# Nanobody contacts with a DUF952 domain-containing protein

The target is a DUF952 domain-containing protein from Alphaproteobacteria: MRTIYKICDAAAWRDAERAAVYRGSADDARDGFIHFSTAPQLAGTLARHYAGKADLKLIAVDAAALGDRLRWEPSRGGELFPHLYGELPISAVTGVHDLATRPDGSHLVPELAP

The starting binder is a nanobody, numbered sequentially along its chain: QVQLVESGGGLVQAGGSLRLSCGASGTTSGIKRMGWYRQASGKQRELVASIYRSGSPYYADSVKGRFTISRDNAKNTVYLQMNSLKPEDTAVYYCKAISATVTVLADYWGQGTQVTVSS

This is the structural model for those sequences.
Amino acid sequence: MRTIYKICDAAAWRDAERAAVYRGSADDARDGFIHFSTAPQLAGTLARHYAGKADLKLIAVDAAALGDRLRWEPSRGGELFPHLYGELPISAVTGVHDLATRPDGSHLVPELAP
Amino acid sequence: QVQLVESGGGLVQAGGSLRLSCGASGTTSGIKRMGWYRQASGKQRELVASIYRSGSPYYADSVKGRFTISRDNAKNTVYLQMNSLKPEDTAVYYCKAISATVTVLADYWGQGTQVTVSS
């Protein structure tokens, strides 16, 4: 099993749970797919896009459950990132974690399986 | 269905420039990502550059700093500005689009346009 991760606002996640589907952030909609990260990619994602933001969830997802709509595509730096060309069904979620913040605004990332 | 048509290829001296265009027609509302691939004779097709709907680009290392991809969403057209061309850039260049709707995920390819860079 390969686990991939989405960082999202807690309010957006509550809405997704009610709807049984997560449709992505505003940035995901602009780009045309839902951005995910692998566990090693999370620190970079948090630093680049979420510095100082509170009330975040870390959503663990089974990549195999997403099928052919999940594409591994190069991004800045040449590294492959998981991109979902579609909606995230809640049934693909394997875990939901709160991302706690430190007093300086950085995030406490839980220990994650590779 | 999506149809992709490339243009702008040709013969150019090393150090020169070309601008490729790829126009998309048909059911284009589902297009999420467009890009350029190239295939030199006897080699595998390789990604050159791609661009998100938002306009965010990616470039292969071999072309960074020399090539620029851009997109005109109103015209459903993607462009590849190729500067400082080298003989190693000689290939057939193919436009690709990824289209995704609720029911269909599909890749579409153009016919290719030849780029030849003479030394």

All structures and outcomes here are computational predictions, untested by experiment.

## The CDR3 and CDR2 loops

The A100G/T101D/L105Y mutant is predicted to bind far more weakly than the starting sequence. In the parent's CDR3, A100 rests on target Y85, T101 hydrogen-bonds to target R69 through a backbone contact, and L105 lies against target D68 and R69. The mutant has no reliable bound structure. Added flexibility, charge or bulk could each be responsible.

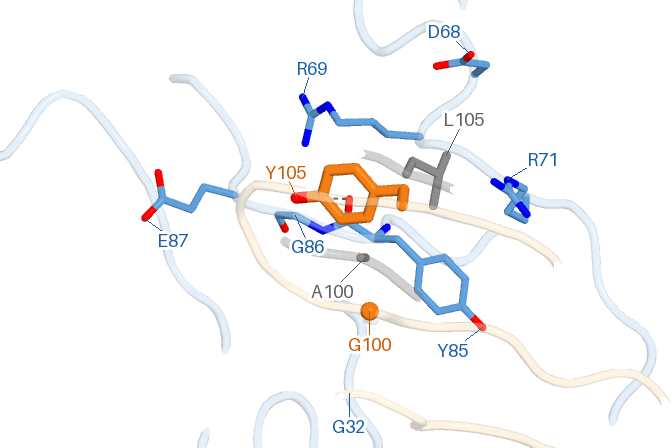
Binder mutations L105Y and A100G near target D68, R69 and Y85, with old side chains gray, new ones orange and target residues blue. These views use one predicted model apiece and draw its polar contacts as dashes; some don't hold up in repeat predictions, and the text doesn't count them.

With Y52L and S54D in CDR2, predicted binding comes out weaker than for the parent sequence. Y52 touches target D31, F33 and H83, whereas leucine misses H83. S54 makes a backbone hydrogen bond with target R30 and another hydrogen bond to target D31. Aspartate trades these for a salt bridge to R30, but places its negative charge beside that of D31, a plausible source of the loss.

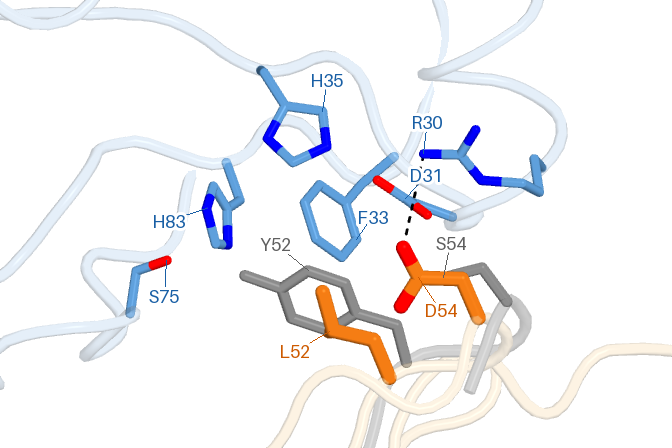
Binder mutations Y52L and S54D with target R30, D31, F33 and H83.

For V102I in CDR3, the computed verdict is neutral. Both residues make a backbone hydrogen bond with target R69, an interaction that need not depend on an extra methyl group. Binder Y52 gains a hydrogen bond to target S75 without evident benefit, and the parent sequence is kept.

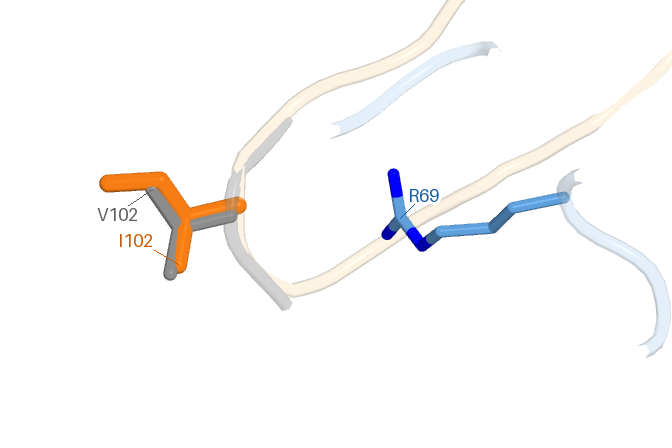
Binder mutation V102I beside target R69.

## Position 52 and target F33

As a variant of the parent sequence, Y52W/V104T is predicted to be a stronger binder. The larger tryptophan ring retains the contacts with target D31, F33 and H83 and extends to target H35. In CDR3, V104 only grazes target R69, while T104 forms a backbone hydrogen bond with it. Either mutation could supply the gain, and both pass into the new parent sequence.

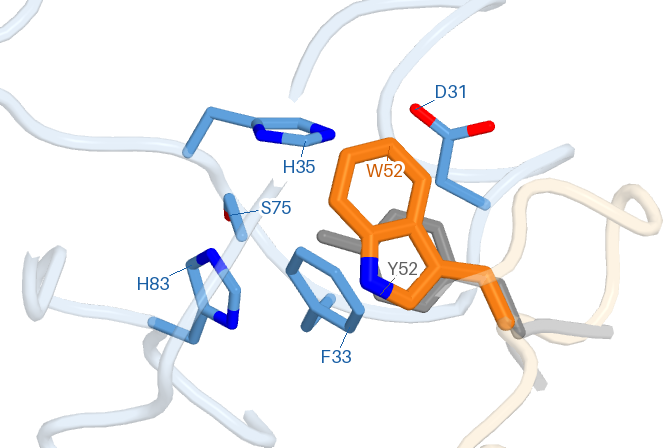
Binder mutation Y52W with target D31, F33, H35 and H83.

The W52I mutant binds more strongly still in the model and becomes the parent sequence. Isoleucine keeps target D31 and F33 but gives up H35 and H83. Binder R33 exchanges a hydrogen bond to the backbone of target P74 for one to target Y85, and binder R53 loses its bonds to the backbone of target A29 and D31.

These contacts do not readily explain the gain, but they show that an aromatic ring is dispensable at 52. Leucine touches the same target residues as isoleucine, so the earlier Y52L/S54D loss may owe more to the aspartate.

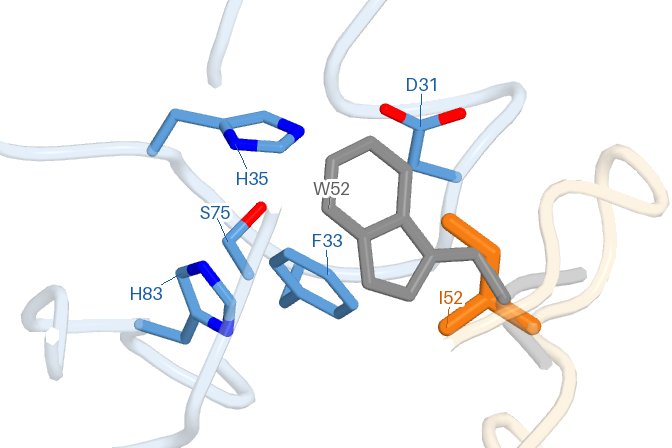
Binder mutation W52I with target D31, F33, H35 and H83.

## CDR1 and its CDR3 neighbors

With K32R, T104G and L105P, predicted binding falls far below that of the parent sequence. Arginine preserves the contacts of K32, in CDR1, with target G32 and Y85. The visible disruption is in CDR3: G104 loses its hold on target R69, and P105 meets target R71 and Y85 instead of D68 and R69. Binder A100 also leaves Y85, and T101 and V102 lose their bonds to R69. Flexible glycine beside constrained proline probably reshapes the loop.

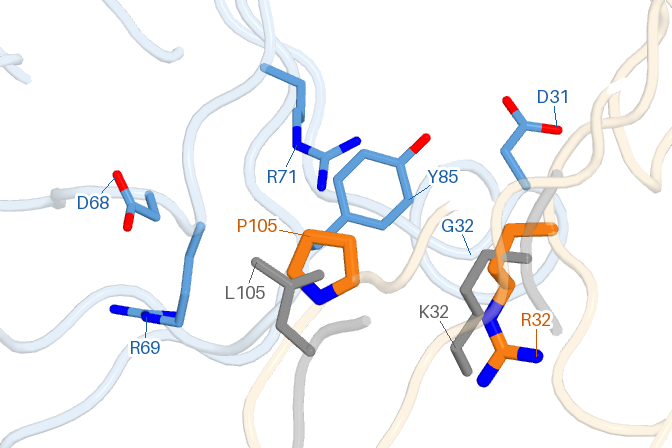
Binder mutations L105P and K32R with target G32, R69, R71 and Y85.

For K32L/R33Q/T104R, the computed verdict is a large loss, with no dependable binding arrangement. In the parent, R33 forms a salt bridge with target E73 and a hydrogen bond to target Y85. Glutamine cannot supply that charge pair. However, the mutant also replaces the lysine lying against Y85 and introduces a positive charge where T104 meets target R69, so the cause is unresolved.

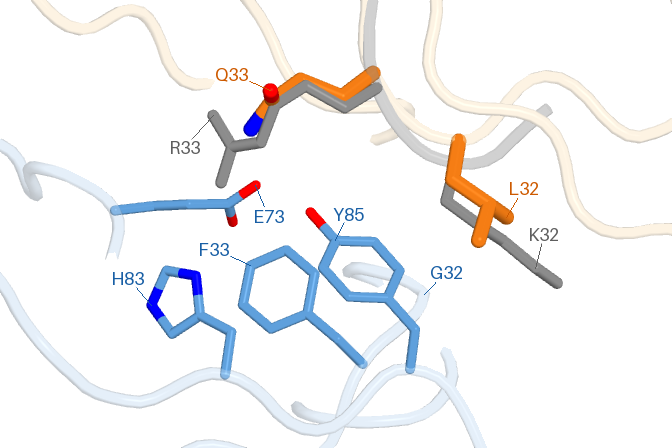
Binder mutations R33Q and K32L with target G32, E73 and Y85.

## CDR3 along target R69, R71 and Y85

As a single mutation in the parent sequence, L105I gives an equally effective binder in the model and is not retained. Isoleucine keeps target D68 and R69 and also reaches R71 and Y85, while binder S54 loses its backbone bond to target R30. Touching more residues does not necessarily improve a design.

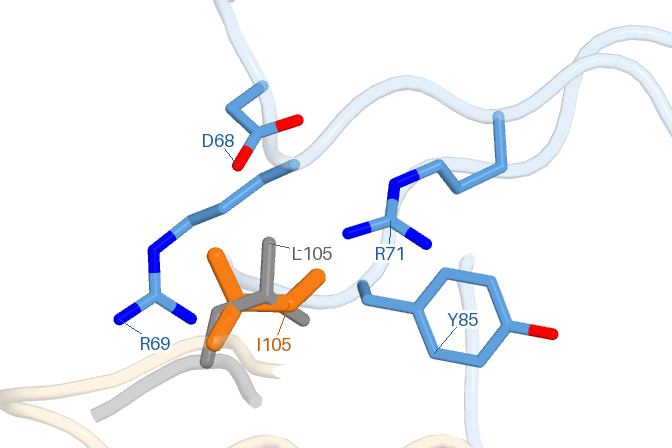
Binder mutation L105I with target D68, R69, R71 and Y85.

The I98G mutant is predicted to be a far weaker binder than the parent sequence. I98 sits against the ring of target Y85, and glycine makes no lasting contact. CDR2 shifts its contacts too: S54 loses its backbone bond to target R30 and its packing against D31, although R53 gains a bond to target A29. This single mutation suggests that the hydrophobic side chain at 98 is an anchor, perhaps also steadying CDR3.

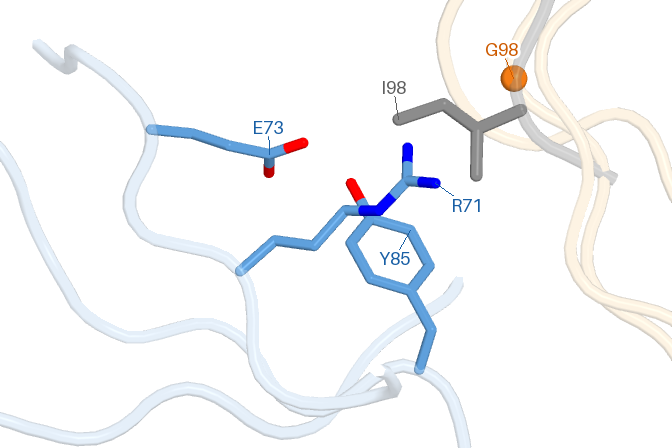
Binder mutation I98G with target R71, E73 and Y85.

With L105E, computed binding comes out far weaker than for the parent sequence, and no credible complex emerges. Target R69 and R71 might seem to invite a negative charge, but the leucine also lies against acidic target D68. Repulsion from D68, or the cost of partly burying a carboxylate, may explain why glutamate fares so much worse than leucine or isoleucine.

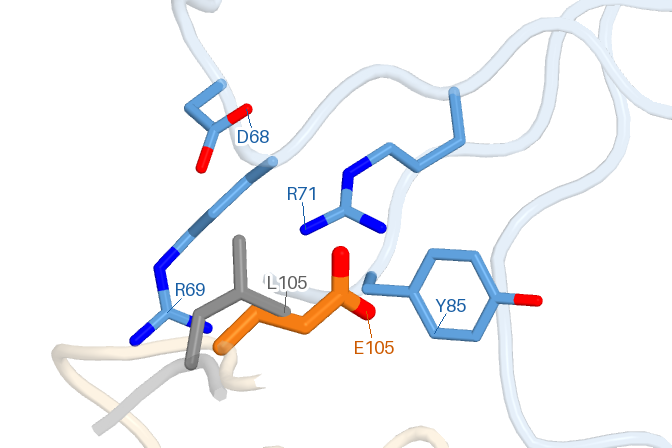
Binder mutation L105E, laid onto the parent's pose, with target D68, R69, R71 and Y85.

For L105F/D107S, the predicted verdict is a large loss. The model again cannot place the binder with confidence. Serine removes the charge that lets D107 form a salt bridge with target R71, while phenylalanine puts a rigid ring where leucine meets target D68 and R69. The earlier L105Y combination also hints at a poor fit for rings, but neither mutant isolates that effect.

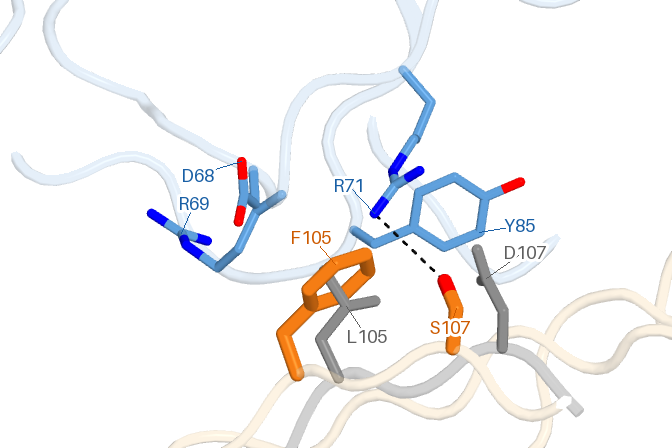
Binder mutations L105F and D107S with target D68, R69, R71 and Y85.

As a variant of the parent sequence, V102T is expected to bind about equally well. Threonine only brushes target R69, where valine makes a backbone hydrogen bond, and binder S54 loses its backbone bond to target R30. Together with V102I, this suggests that position 102 tolerates both polar and nonpolar branched side chains.

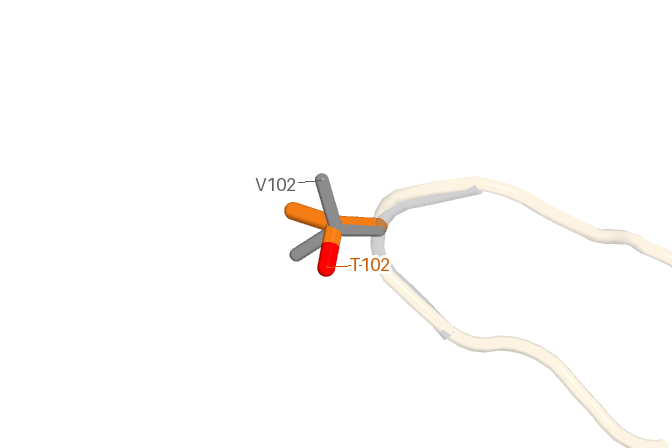
Binder mutation V102T, with no target residue close enough to be drawn.

The V102T/L105I mutant is no different from the parent sequence in predicted binding. Here T102 keeps the backbone bond with target R69, while I105 contacts target R69, R71 and Y85 but leaves D68. The backbone bond from binder S54 to target R30 is again absent. The two individually neutral mutations remain neutral together, and neither is adopted.

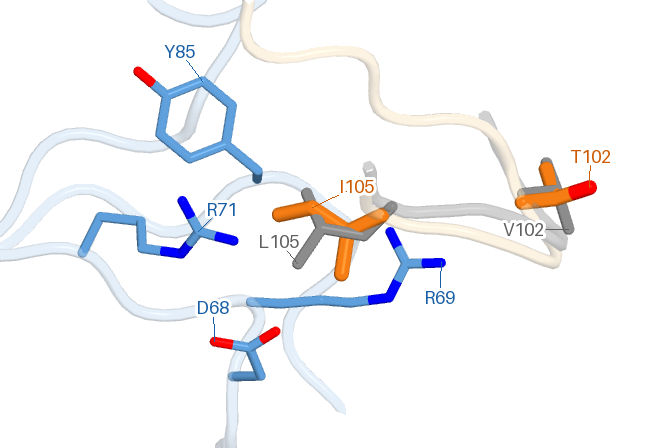
Binder mutations L105I and V102T with target D68, R69, R71 and Y85.

## CDR2 at the target helix, with the flanking contacts

With R53I, P57T and L105I, predicted binding comes out stronger, and this mutant becomes the parent sequence. R53 only skims target A29 through G32, whereas I53 settles against R30, D31 and G32. Position 57 makes no persistent target contact as either proline or threonine. I105 again adds target R71 and Y85 to its contacts.

CDR3 also rearranges: V102 gains packing and a backbone hydrogen bond with target E87, and T103 bonds to target R69 in place of T101 and T104. Since L105I alone is neutral, the gain probably requires a CDR2 mutation. The closer fit of I53 is a candidate, although P57T could alter the loop's shape.

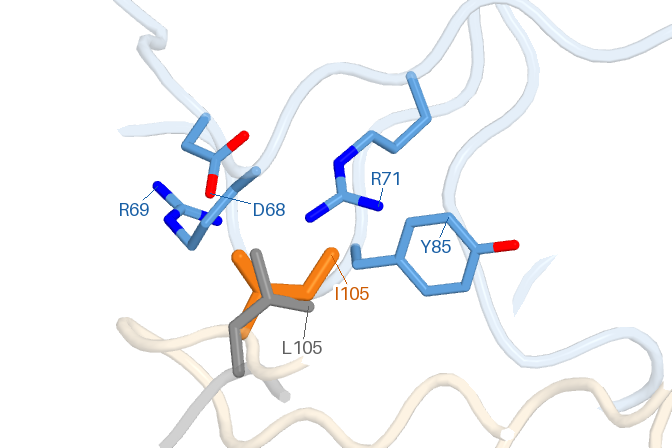
Binder mutation L105I with target D68, R69, R71 and Y85.

For R33T/S54E, the computed verdict is a large loss, and the binder shifts on the target. T33 hydrogen-bonds to target E73 but lacks arginine's salt bridge and its bond to target Y85. E54 loses serine's contacts with target R30 and D31, possibly because D31 repels it. Binder S50 and S56 move onto target P74, while K32, L47 and I52 lose contact with target G32, P74 and D31, respectively. Either mutation could drive the displacement.

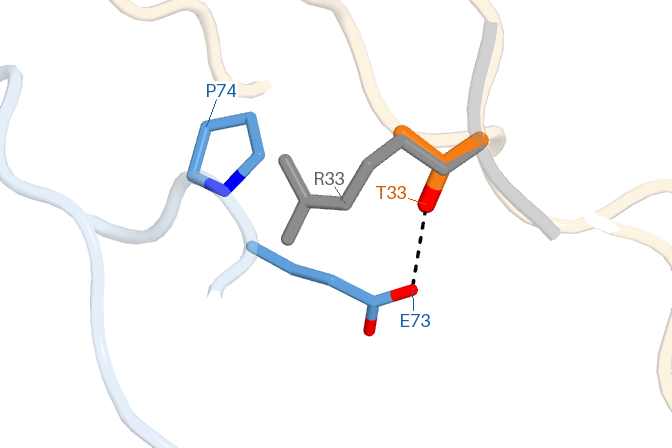
Binder mutation R33T with target E73 and P74, the old binder laid onto the new pose.

As a variant of the parent sequence, S54N/Y58H/D107N is predicted to be a far weaker binder. N54 retains a hydrogen bond to target D31 but loses serine's packing and its backbone bond with target R30. H58 rests on target P74, as Y58 does. N107 reduces the salt bridge with target R71 to a hydrogen bond. Seemingly conservative mutations can thus be costly together, though their individual shares are unknown.

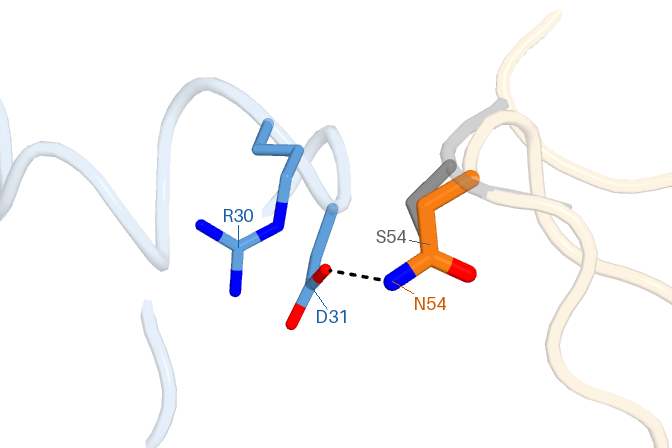
Binder mutation S54N with target R30 and D31.

## The assembled interface

The best design carries Y52I, R53I, P57T, V104T and L105I. It has a confidently modelled interface and is predicted to bind far better than the starting nanobody.

Its sequence is: QVQLVESGGGLVQAGGSLRLSCGASGTTSGIKRMGWYRQASGKQRELVASIIISGSTYYADSVKGRFTISRDNAKNTVYLQMNSLKPEDTAVYYCKAISATVTTIADYWGQGTQVTVSS

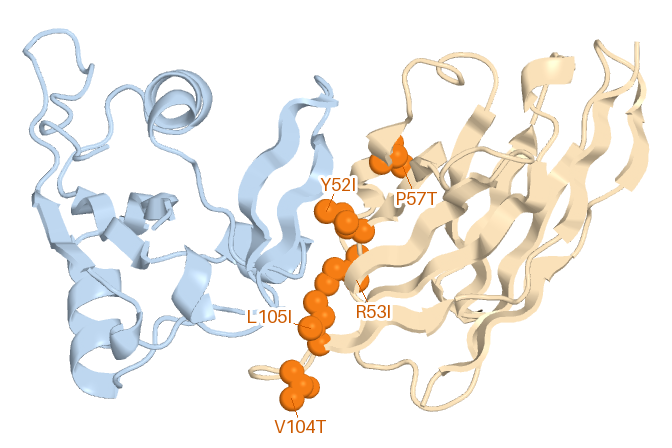
The final complex, with the target pale blue, the binder pale orange and side chains that differ from the start as orange spheres.

## What the target asks of a binder

The predictions favor a binder that surrounds target Y85, using hydrophobic I98 and I105 alongside K32 and A100. The clearest single-mutation evidence is for keeping a side chain such as isoleucine at 98 and avoiding glutamate at 105, where leucine and isoleucine both serve. Nearby, CDR3 holds target R69 and E87 largely through backbone bonds, and position 102 accepts valine, isoleucine or threonine.

Against target R30 through F33, the predictions favor isoleucine at 52, probably isoleucine at 53, and a small hydrogen-bonding serine at 54. Binder L47 and Y58 cover target P74. Salt bridges from binder R33 to target E73 and from binder D107 to target R71 appear worth preserving, since every mutant that removes either charge fares far worse.

The predictions also caution against larger or acidic residues at 54, aromatic rings or proline at 105, and new glycines in CDR3. These warnings, apart from I98G, rest on combined mutations, as does the case for the salt bridges, so they are less certain.